# Antibody side chains at the surface of a YchJ-like protein

The target was the YchJ-like middle NTF2-like domain-containing protein from Sphingobacterium.

Target sequence: MIKANDACPCCSGSAFSECCQLIHLSPAKAQTAEALMRARYSAFATADIDFLYNTYHPTTKRFQNKNSIRQWAMENKWMQLVILKSTIHTVEFEAHYLDANMEVQVHHEKSTFKKQGELWYYVDGH

Starting antibody Fv, numbered sequentially along each chain: VH: QVQLVQSGAEVKKPGSSVKVSCKASGYSFIDSYWEWVRQAPGQGLEWMGIIAPKDGYTDYNQRFKGRVTITADESTSTAYMELSSLRSEDTAVYYCARADEEFSLIPELWGQGTLVTVSS VL: DIVMTQTPLSLSVTPGQPASISCRSSQSRPGQYGRRPLHWYLQKPGQSPQLLIYEASNRASGVPDRFSGSGSGTDFTLKISRVEAEDVGVYYCMQSVQSPLTFGQGTKLEIK

Every structure and effect described here came from a computational prediction, and none was measured.

## Heavy-chain CDR3 and the light-chain loops

With heavy-chain E101S and light-chain Q98I introduced, the predicted affinity fell. Heavy-chain Glu101 had rested against target Tyr53 and Lys66, holding the lysine through a salt bridge and a backbone hydrogen bond, while light-chain Gln98 had only grazed target Phe63. The variant could not be placed reliably on the target. Serine is short and uncharged, so the missing salt bridge was a plausible cause, though neither swap was tested alone.

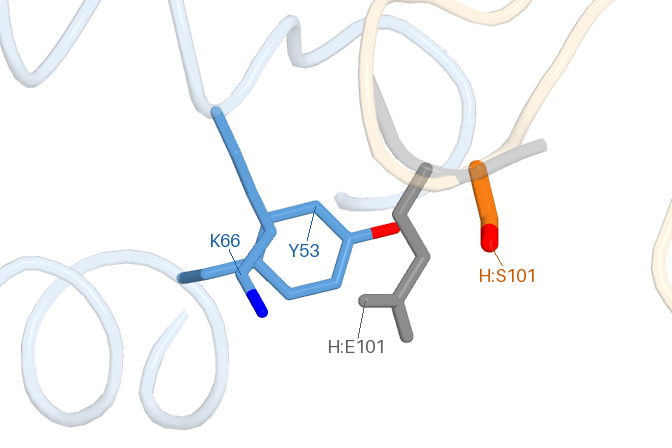
Heavy-chain E101S, with the old side chain in gray, the new one in orange, and target Tyr53 and Lys66 in blue. Throughout, dashed lines are the polar contacts of just the one model drawn; only those that persist from model to model count as bonds in the text.

Engineered into the same parent, heavy-chain E101V and light-chain Q32I loosened predicted binding. Light-chain Gln32 had hydrogen-bonded to target Tyr56 and Tyr122. No dependable arrangement emerged for the variant, but valine cannot form a salt bridge, and an isoleucine side chain cannot form hydrogen bonds. Either loss could have mattered.

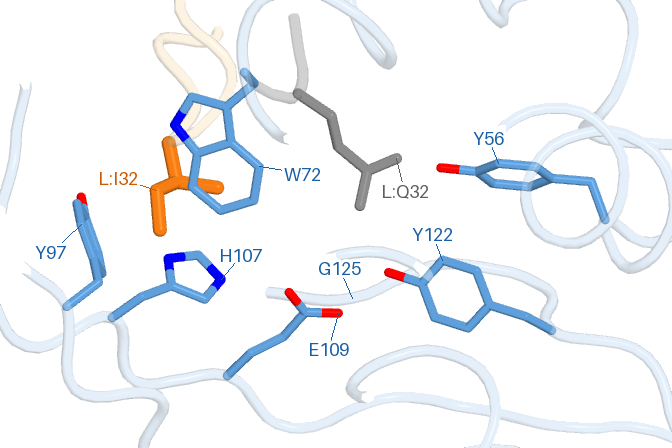
Light-chain Q32I, laid onto the parent's pose, with target Tyr56, Trp72, Tyr97, His107, Glu109, Tyr122 and Gly125.

When light-chain E55Q/S99I was applied, computed binding went down. Light-chain Glu55 had only brushed target Asn65, as light-chain Ser99 had target Phe63. The swaps removed a charge and added bulk, but such faint contacts did not explain the decline, and the variant's position on the target was uncertain.

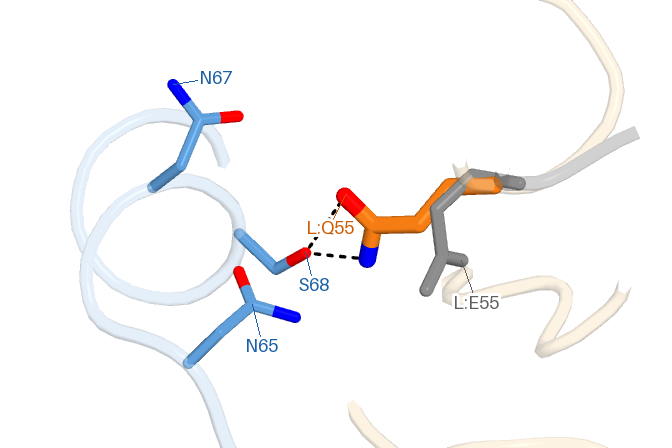
Light-chain E55Q with target Asn65, Asn67 and Ser68.

## Heavy-chain CDR2 and the CDR3 loops

With heavy-chain Y57H in place, the modelled affinity fell. Heavy-chain Tyr57 had lain against target Thr59 and Arg62, and the histidine variant gave no trustworthy complex. Its smaller, more polar ring may have covered that surface less well.

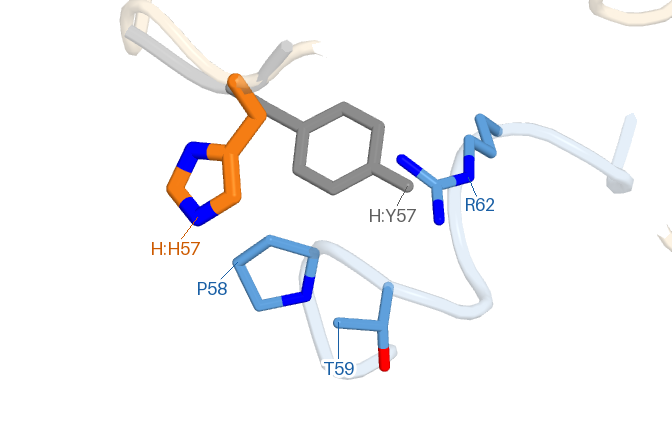
Heavy-chain Y57H with target Pro58, Thr59 and Arg62.

Built into the parent, heavy-chain F103M weakened predicted binding. Heavy-chain Phe103 had scarcely reached target Asn65, and the methionine's contacts could not be established. A rigid ring had become a flexible chain, but the contacts did not show why that was costly.

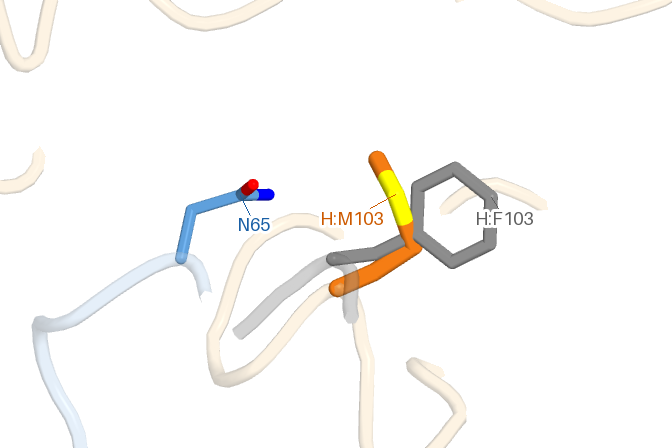
Heavy-chain F103M with target Asn65.

When heavy-chain G56D was applied, predicted binding went up, and this variant became the parent. Neither the glycine nor the aspartate made steady contact with the target. However, neighbouring heavy-chain Asp55 now met target Pro58 and formed a salt bridge with target Lys61. Light-chain Leu101 also settled against target Arg62, while light-chain Arg35 left target Ser68. The benefit seemed indirect: replacing a flexible glycine may have favored a loop shape that presented heavy-chain Asp55 to the lysine.

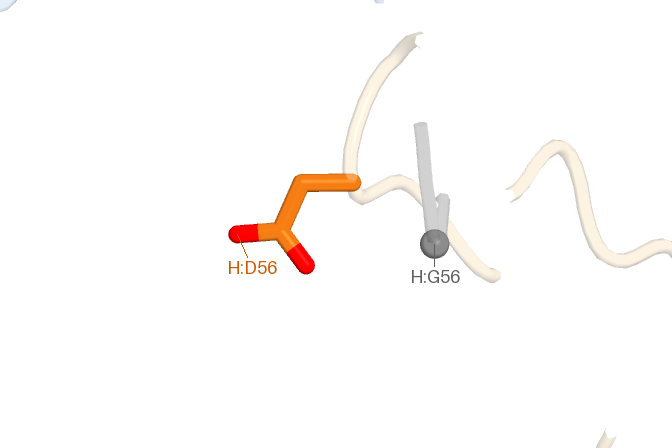
Heavy-chain G56D, with no target residue close enough to be drawn.

With light-chain S99R introduced, the computed affinity fell sharply. The serine had made only glancing contact with target Phe63, and the variant had no reliable binding geometry. A long, positive side chain might have crowded this spot or been repelled by target Arg62.

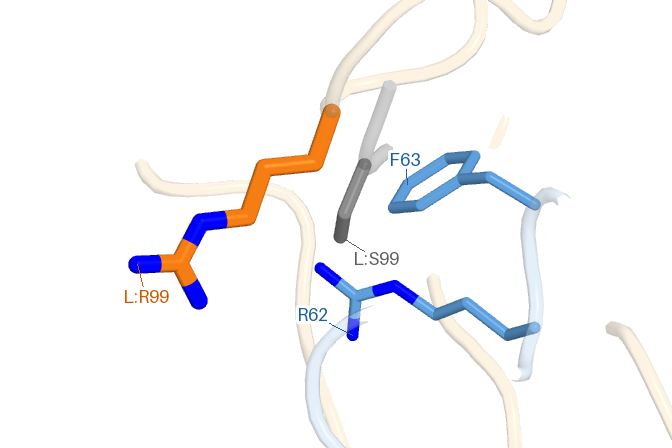
Light-chain S99R with target Arg62 and Phe63.

Engineered into the parent, heavy-chain F103Y/L105T tightened predicted binding greatly, and both swaps were carried forward. Where the phenylalanine had hardly met the target, heavy-chain Tyr103 lay against target Asn67 and hydrogen-bonded through its backbone to target Asn65. Heavy-chain Thr105 kept the leucine's packing and backbone hydrogen bond with target Arg62, and added a bond to the backbone of target Gln64, which a leucine side chain cannot make.

Elsewhere, heavy-chain Tyr33 regained contact with target Tyr53 and Arg62, and heavy-chain Glu101 regained its backbone bond to target Lys66. Heavy-chain Ser104 lost a hydrogen bond to target Asn65, and light-chain Arg35 stopped packing against target Gln64 and Asn65. The more polar loop probably suited this amide-rich stretch of the target, although the credit belonged to the pair.

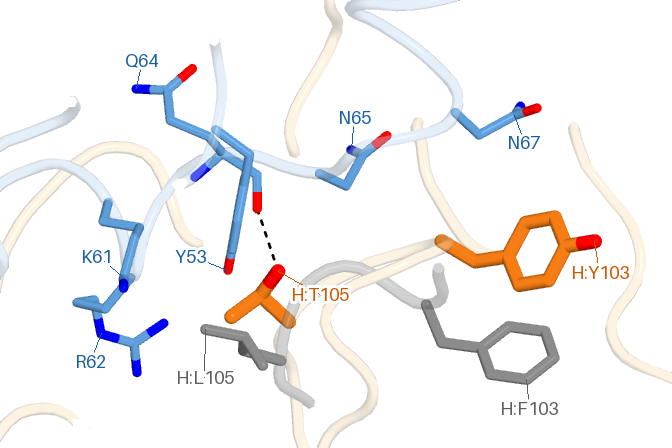
Heavy-chain F103Y/L105T with target Tyr53, Lys61, Arg62, Gln64, Asn65 and Asn67.

## Around target Arg62

When heavy-chain E35Y was applied, modelled binding went down steeply. Heavy-chain Glu35 had formed a salt bridge with target Arg62. The variant's contacts were too uncertain to read, but tyrosine removed the negative charge and probably put too much bulk where the arginine needed to sit.

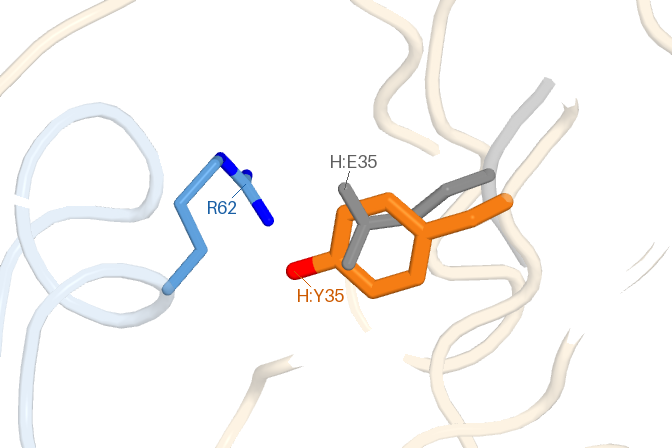
Heavy-chain E35Y with target Arg62.

With heavy-chain Y103N and light-chain L101W introduced, the predicted affinity fell far below the parent's. Heavy-chain Asn103 kept the backbone bond to target Asn65 and exchanged packing against target Asn67 for a hydrogen bond. Light-chain Trp101, like the leucine, touched target Arg62. That arginine, however, lost its salt bridge to heavy-chain Glu35 and bonded instead to heavy-chain Asp59 and Tyr57. Heavy-chain Glu102 also lost its backbone bonds to target Lys66 and Asn67. The large indole may have displaced the arginine, though either swap could have contributed.

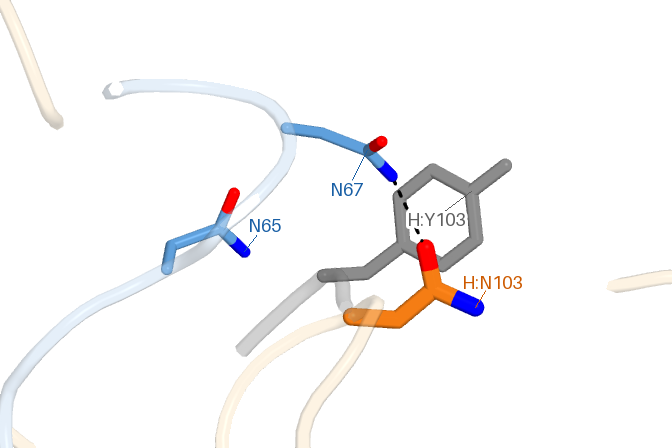
Heavy-chain Y103N with target Asn65 and Asn67.

Added to the parent, heavy-chain A99G and light-chain R36Q tightened computed binding, making this variant the new parent. Neither position touched the target steadily before or after. Heavy-chain Asp55 gained packing against target Lys61, and heavy-chain Thr105 traded its hydrogen bond to the backbone of target Gln64 for one to target Arg62. Glycine may have let the loop adjust, or shedding a positive charge may have helped near a surface rich in lysine and arginine. The contacts did not settle the question.

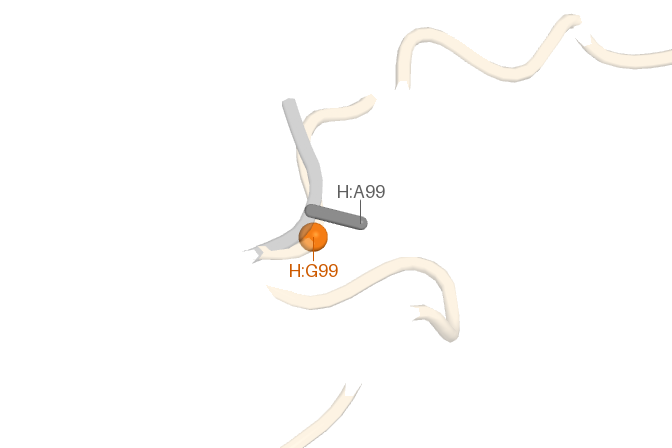
Heavy-chain A99G, with no target residue near enough to be shown.

When heavy-chain E35D/Y57T was applied, predicted binding went down. Heavy-chain Asp35 kept the charge but made only faint contact with target Arg62, suggesting that the salt bridge needed glutamate's extra methylene. Heavy-chain Thr57 touched only target Pro58, whereas the tyrosine had also covered target Thr59 and Arg62. The contacts just gained by heavy-chain Asp55 and Thr105 disappeared too. Both new side chains appeared too short, though their costs could not be separated.

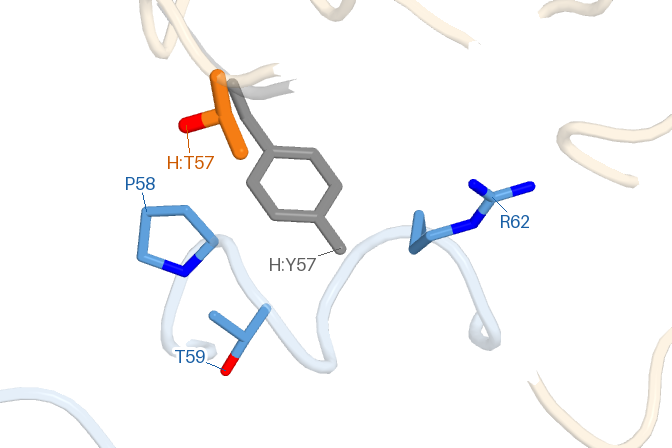
Heavy-chain Y57T with target Pro58, Thr59 and Arg62.

With heavy-chain Y57W/Y103D introduced, the modelled affinity held about steady, and the parent was retained. Heavy-chain Trp57 covered target Pro58, Thr59 and Arg62 as the tyrosine had, consistent with a preference for a large ring. Heavy-chain Asp103 kept the backbone bond to target Asn65 and hydrogen-bonded to target Asn67 in place of packing against it. Heavy-chain Glu102 gained contacts with target Lys66 and Asn67. Target Lys61 lost its packing with heavy-chain Asp55 but escaped the like charge of heavy-chain Lys54, so gains and losses may have balanced.

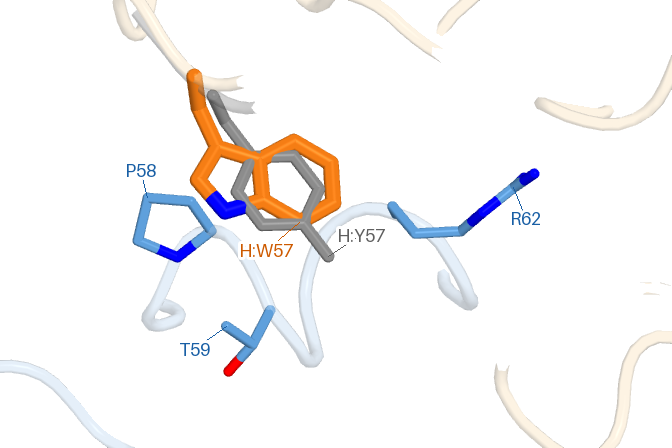
Heavy-chain Y57W with target Pro58, Thr59 and Arg62.

Engineered into the parent, light-chain L101F loosened predicted binding. The phenylalanine kept the leucine's contact with target Arg62 and also reached target Phe63. Yet the arginine lost its salt bridge to heavy-chain Glu35 and a hydrogen bond to heavy-chain Thr105, meeting heavy-chain Trp47 and Asp59 instead. Heavy-chain Asp55 also lost packing against target Lys61. This lone swap echoed the tryptophan at the same position, suggesting that a ring there pushed the arginine away from its better partners.

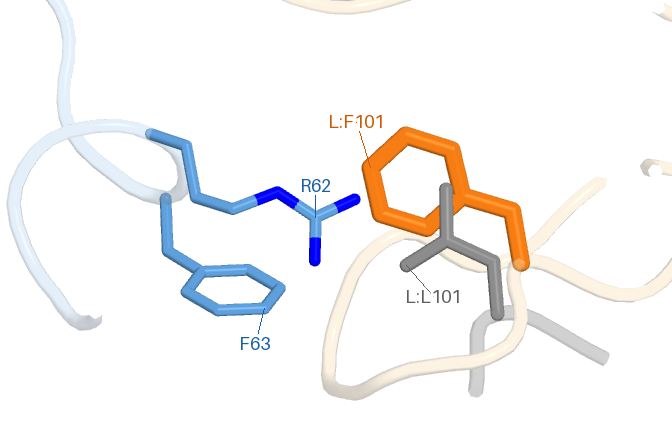
Light-chain L101F with target Arg62 and Phe63.

## Light-chain CDR1 and heavy-chain CDR3

When heavy-chain T105E and light-chain R35T were applied, computed binding stayed roughly flat, and neither swap was kept. Heavy-chain Glu105 gave up the threonine's hydrogen bonds to target Arg62, but lay along target Arg62, Phe63 and Gln64 and bonded to target Asn65. Light-chain Arg35 had bonded to the backbone of target Phe63 and rested on target Ser68, whereas its short replacement only skimmed the serine. Light-chain Glu55 gained a bond to target Asn65, and heavy-chain Glu102 packed against target Lys66, although positive heavy-chain Lys54 also drew near that lysine. The new contacts apparently offset the losses.

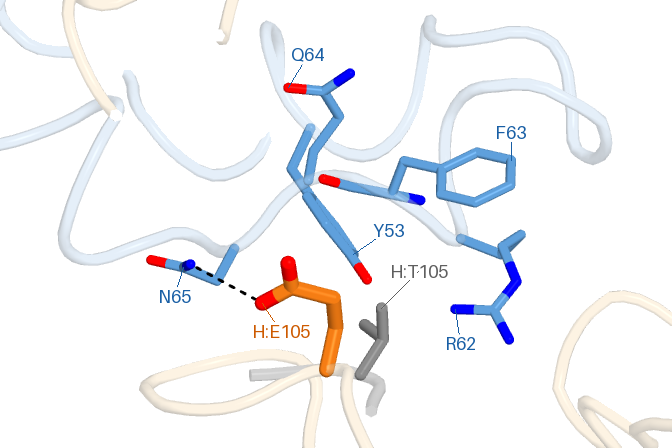
Heavy-chain T105E with target Tyr53, Arg62, Phe63, Gln64 and Asn65.

With light-chain Y33L/S99T introduced, the predicted affinity fell a long way. Light-chain Tyr33 had nestled against target Phe44, Ile69 and Trp72 while hydrogen-bonding to target Tyr56. Leucine, shorter and without a hydroxyl, retained only a trace of contact with the tryptophan. Light-chain Thr99 grazed target Phe63 as the serine had, and light-chain Ser96 gained packing there. Target Arg62 lost contact with light-chain Leu101 and a hydrogen bond to heavy-chain Thr105. The vacated hydrophobic patch was the likeliest cause, although that swap was not isolated.

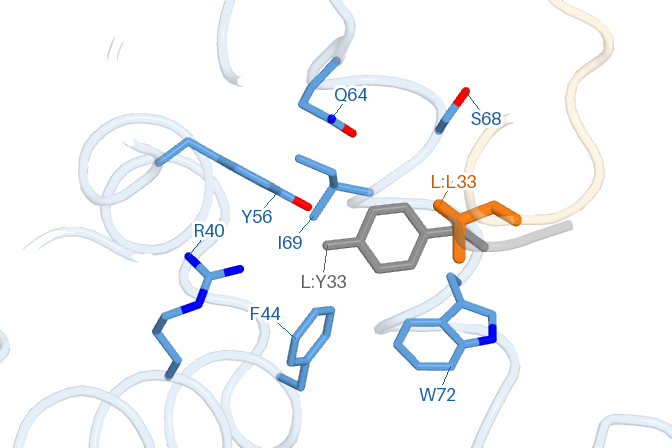
Light-chain Y33L with target Arg40, Phe44, Tyr56, Gln64, Ser68, Ile69 and Trp72.

Built into the parent, heavy-chain G99A/S104P weakened modelled binding. The restored alanine, like the glycine, made no steady target contact. Heavy-chain Pro104 pressed against target Arg62 and Gln64, where the serine had merely brushed target Asn65, and heavy-chain Glu102 and Tyr103 gained contacts with target Asn67 and Asn65, respectively. However, target Arg62 lost its salt bridge to heavy-chain Glu35 and its backbone's bond to heavy-chain Thr105, while heavy-chain Glu101 lost packing against target Lys66. Both swaps restrict backbone motion, so the loop may have stiffened into a less suitable shape.

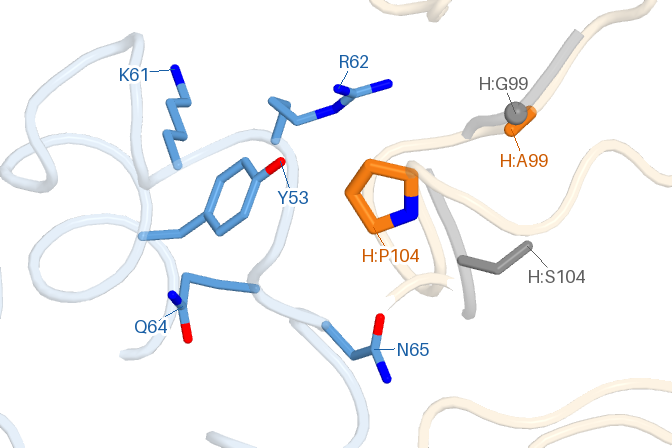
Heavy-chain G99A/S104P with target Tyr53, Lys61, Arg62, Gln64 and Asn65.

## The whole interface

The best design carried heavy-chain G56D/A99G/F103Y/L105T and light-chain R36Q. Its interface was modelled with confidence, and its predicted binding was far stronger than the starting antibody's.

Final sequence: VH: QVQLVQSGAEVKKPGSSVKVSCKASGYSFIDSYWEWVRQAPGQGLEWMGIIAPKDDYTDYNQRFKGRVTITADESTSTAYMELSSLRSEDTAVYYCARGDEEYSTIPELWGQGTLVTVSS VL: DIVMTQTPLSLSVTPGQPASISCRSSQSRPGQYGRQPLHWYLQKPGQSPQLLIYEASNRASGVPDRFSGSGSGTDFTLKISRVEAEDVGVYYCMQSVQSPLTFGQGTKLEIK

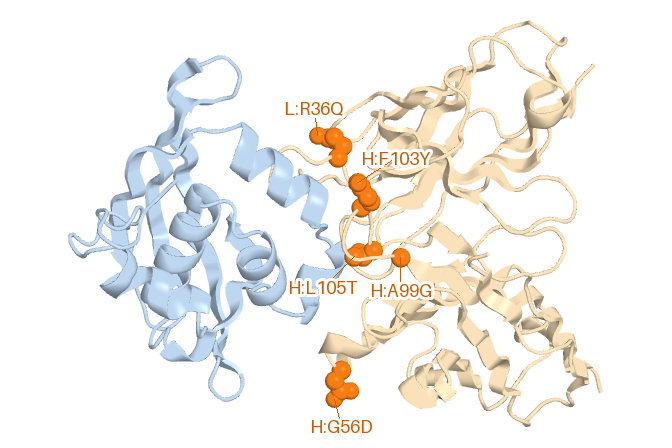
The final complex, with the target in pale blue, the binder in pale orange, and side chains that differ from the start as orange spheres.

The predictions favored a binder that held target Arg62 among heavy-chain Tyr33, Glu35, Tyr57 and Thr105 and light-chain Leu101. Glutamate's charge and reach appeared important at heavy-chain position 35, since every variant that lost its salt bridge fared worse, even when the arginine found another acid. Heavy-chain position 57 suited a large ring, tyrosine or tryptophan, whereas light-chain position 101 did better with leucine than with a ring.

Along the target's polar stretch, the predictions favored acids facing its positive charges: heavy-chain Asp55, Glu101 and Glu102 paired with target Lys61, Lys66 and Arg70, respectively. Tyrosine and threonine worked well together at heavy-chain positions 103 and 105, though each could give way to an acid in a paired swap. Residues without direct contact counted too, most clearly heavy-chain Asp56. On the light chain, the favored design kept Tyr33 against the target's hydrophobic patch, Gln32 bonded to target Tyr56 and Tyr122, and Arg29 paired with target Asp124.

The predictions argued against shortening the aromatic contacts, neutralizing the salt-bridging acids, enlarging light-chain Ser99 or Leu101, and stiffening heavy-chain CDR3, with the caution that several of these lessons came from paired swaps.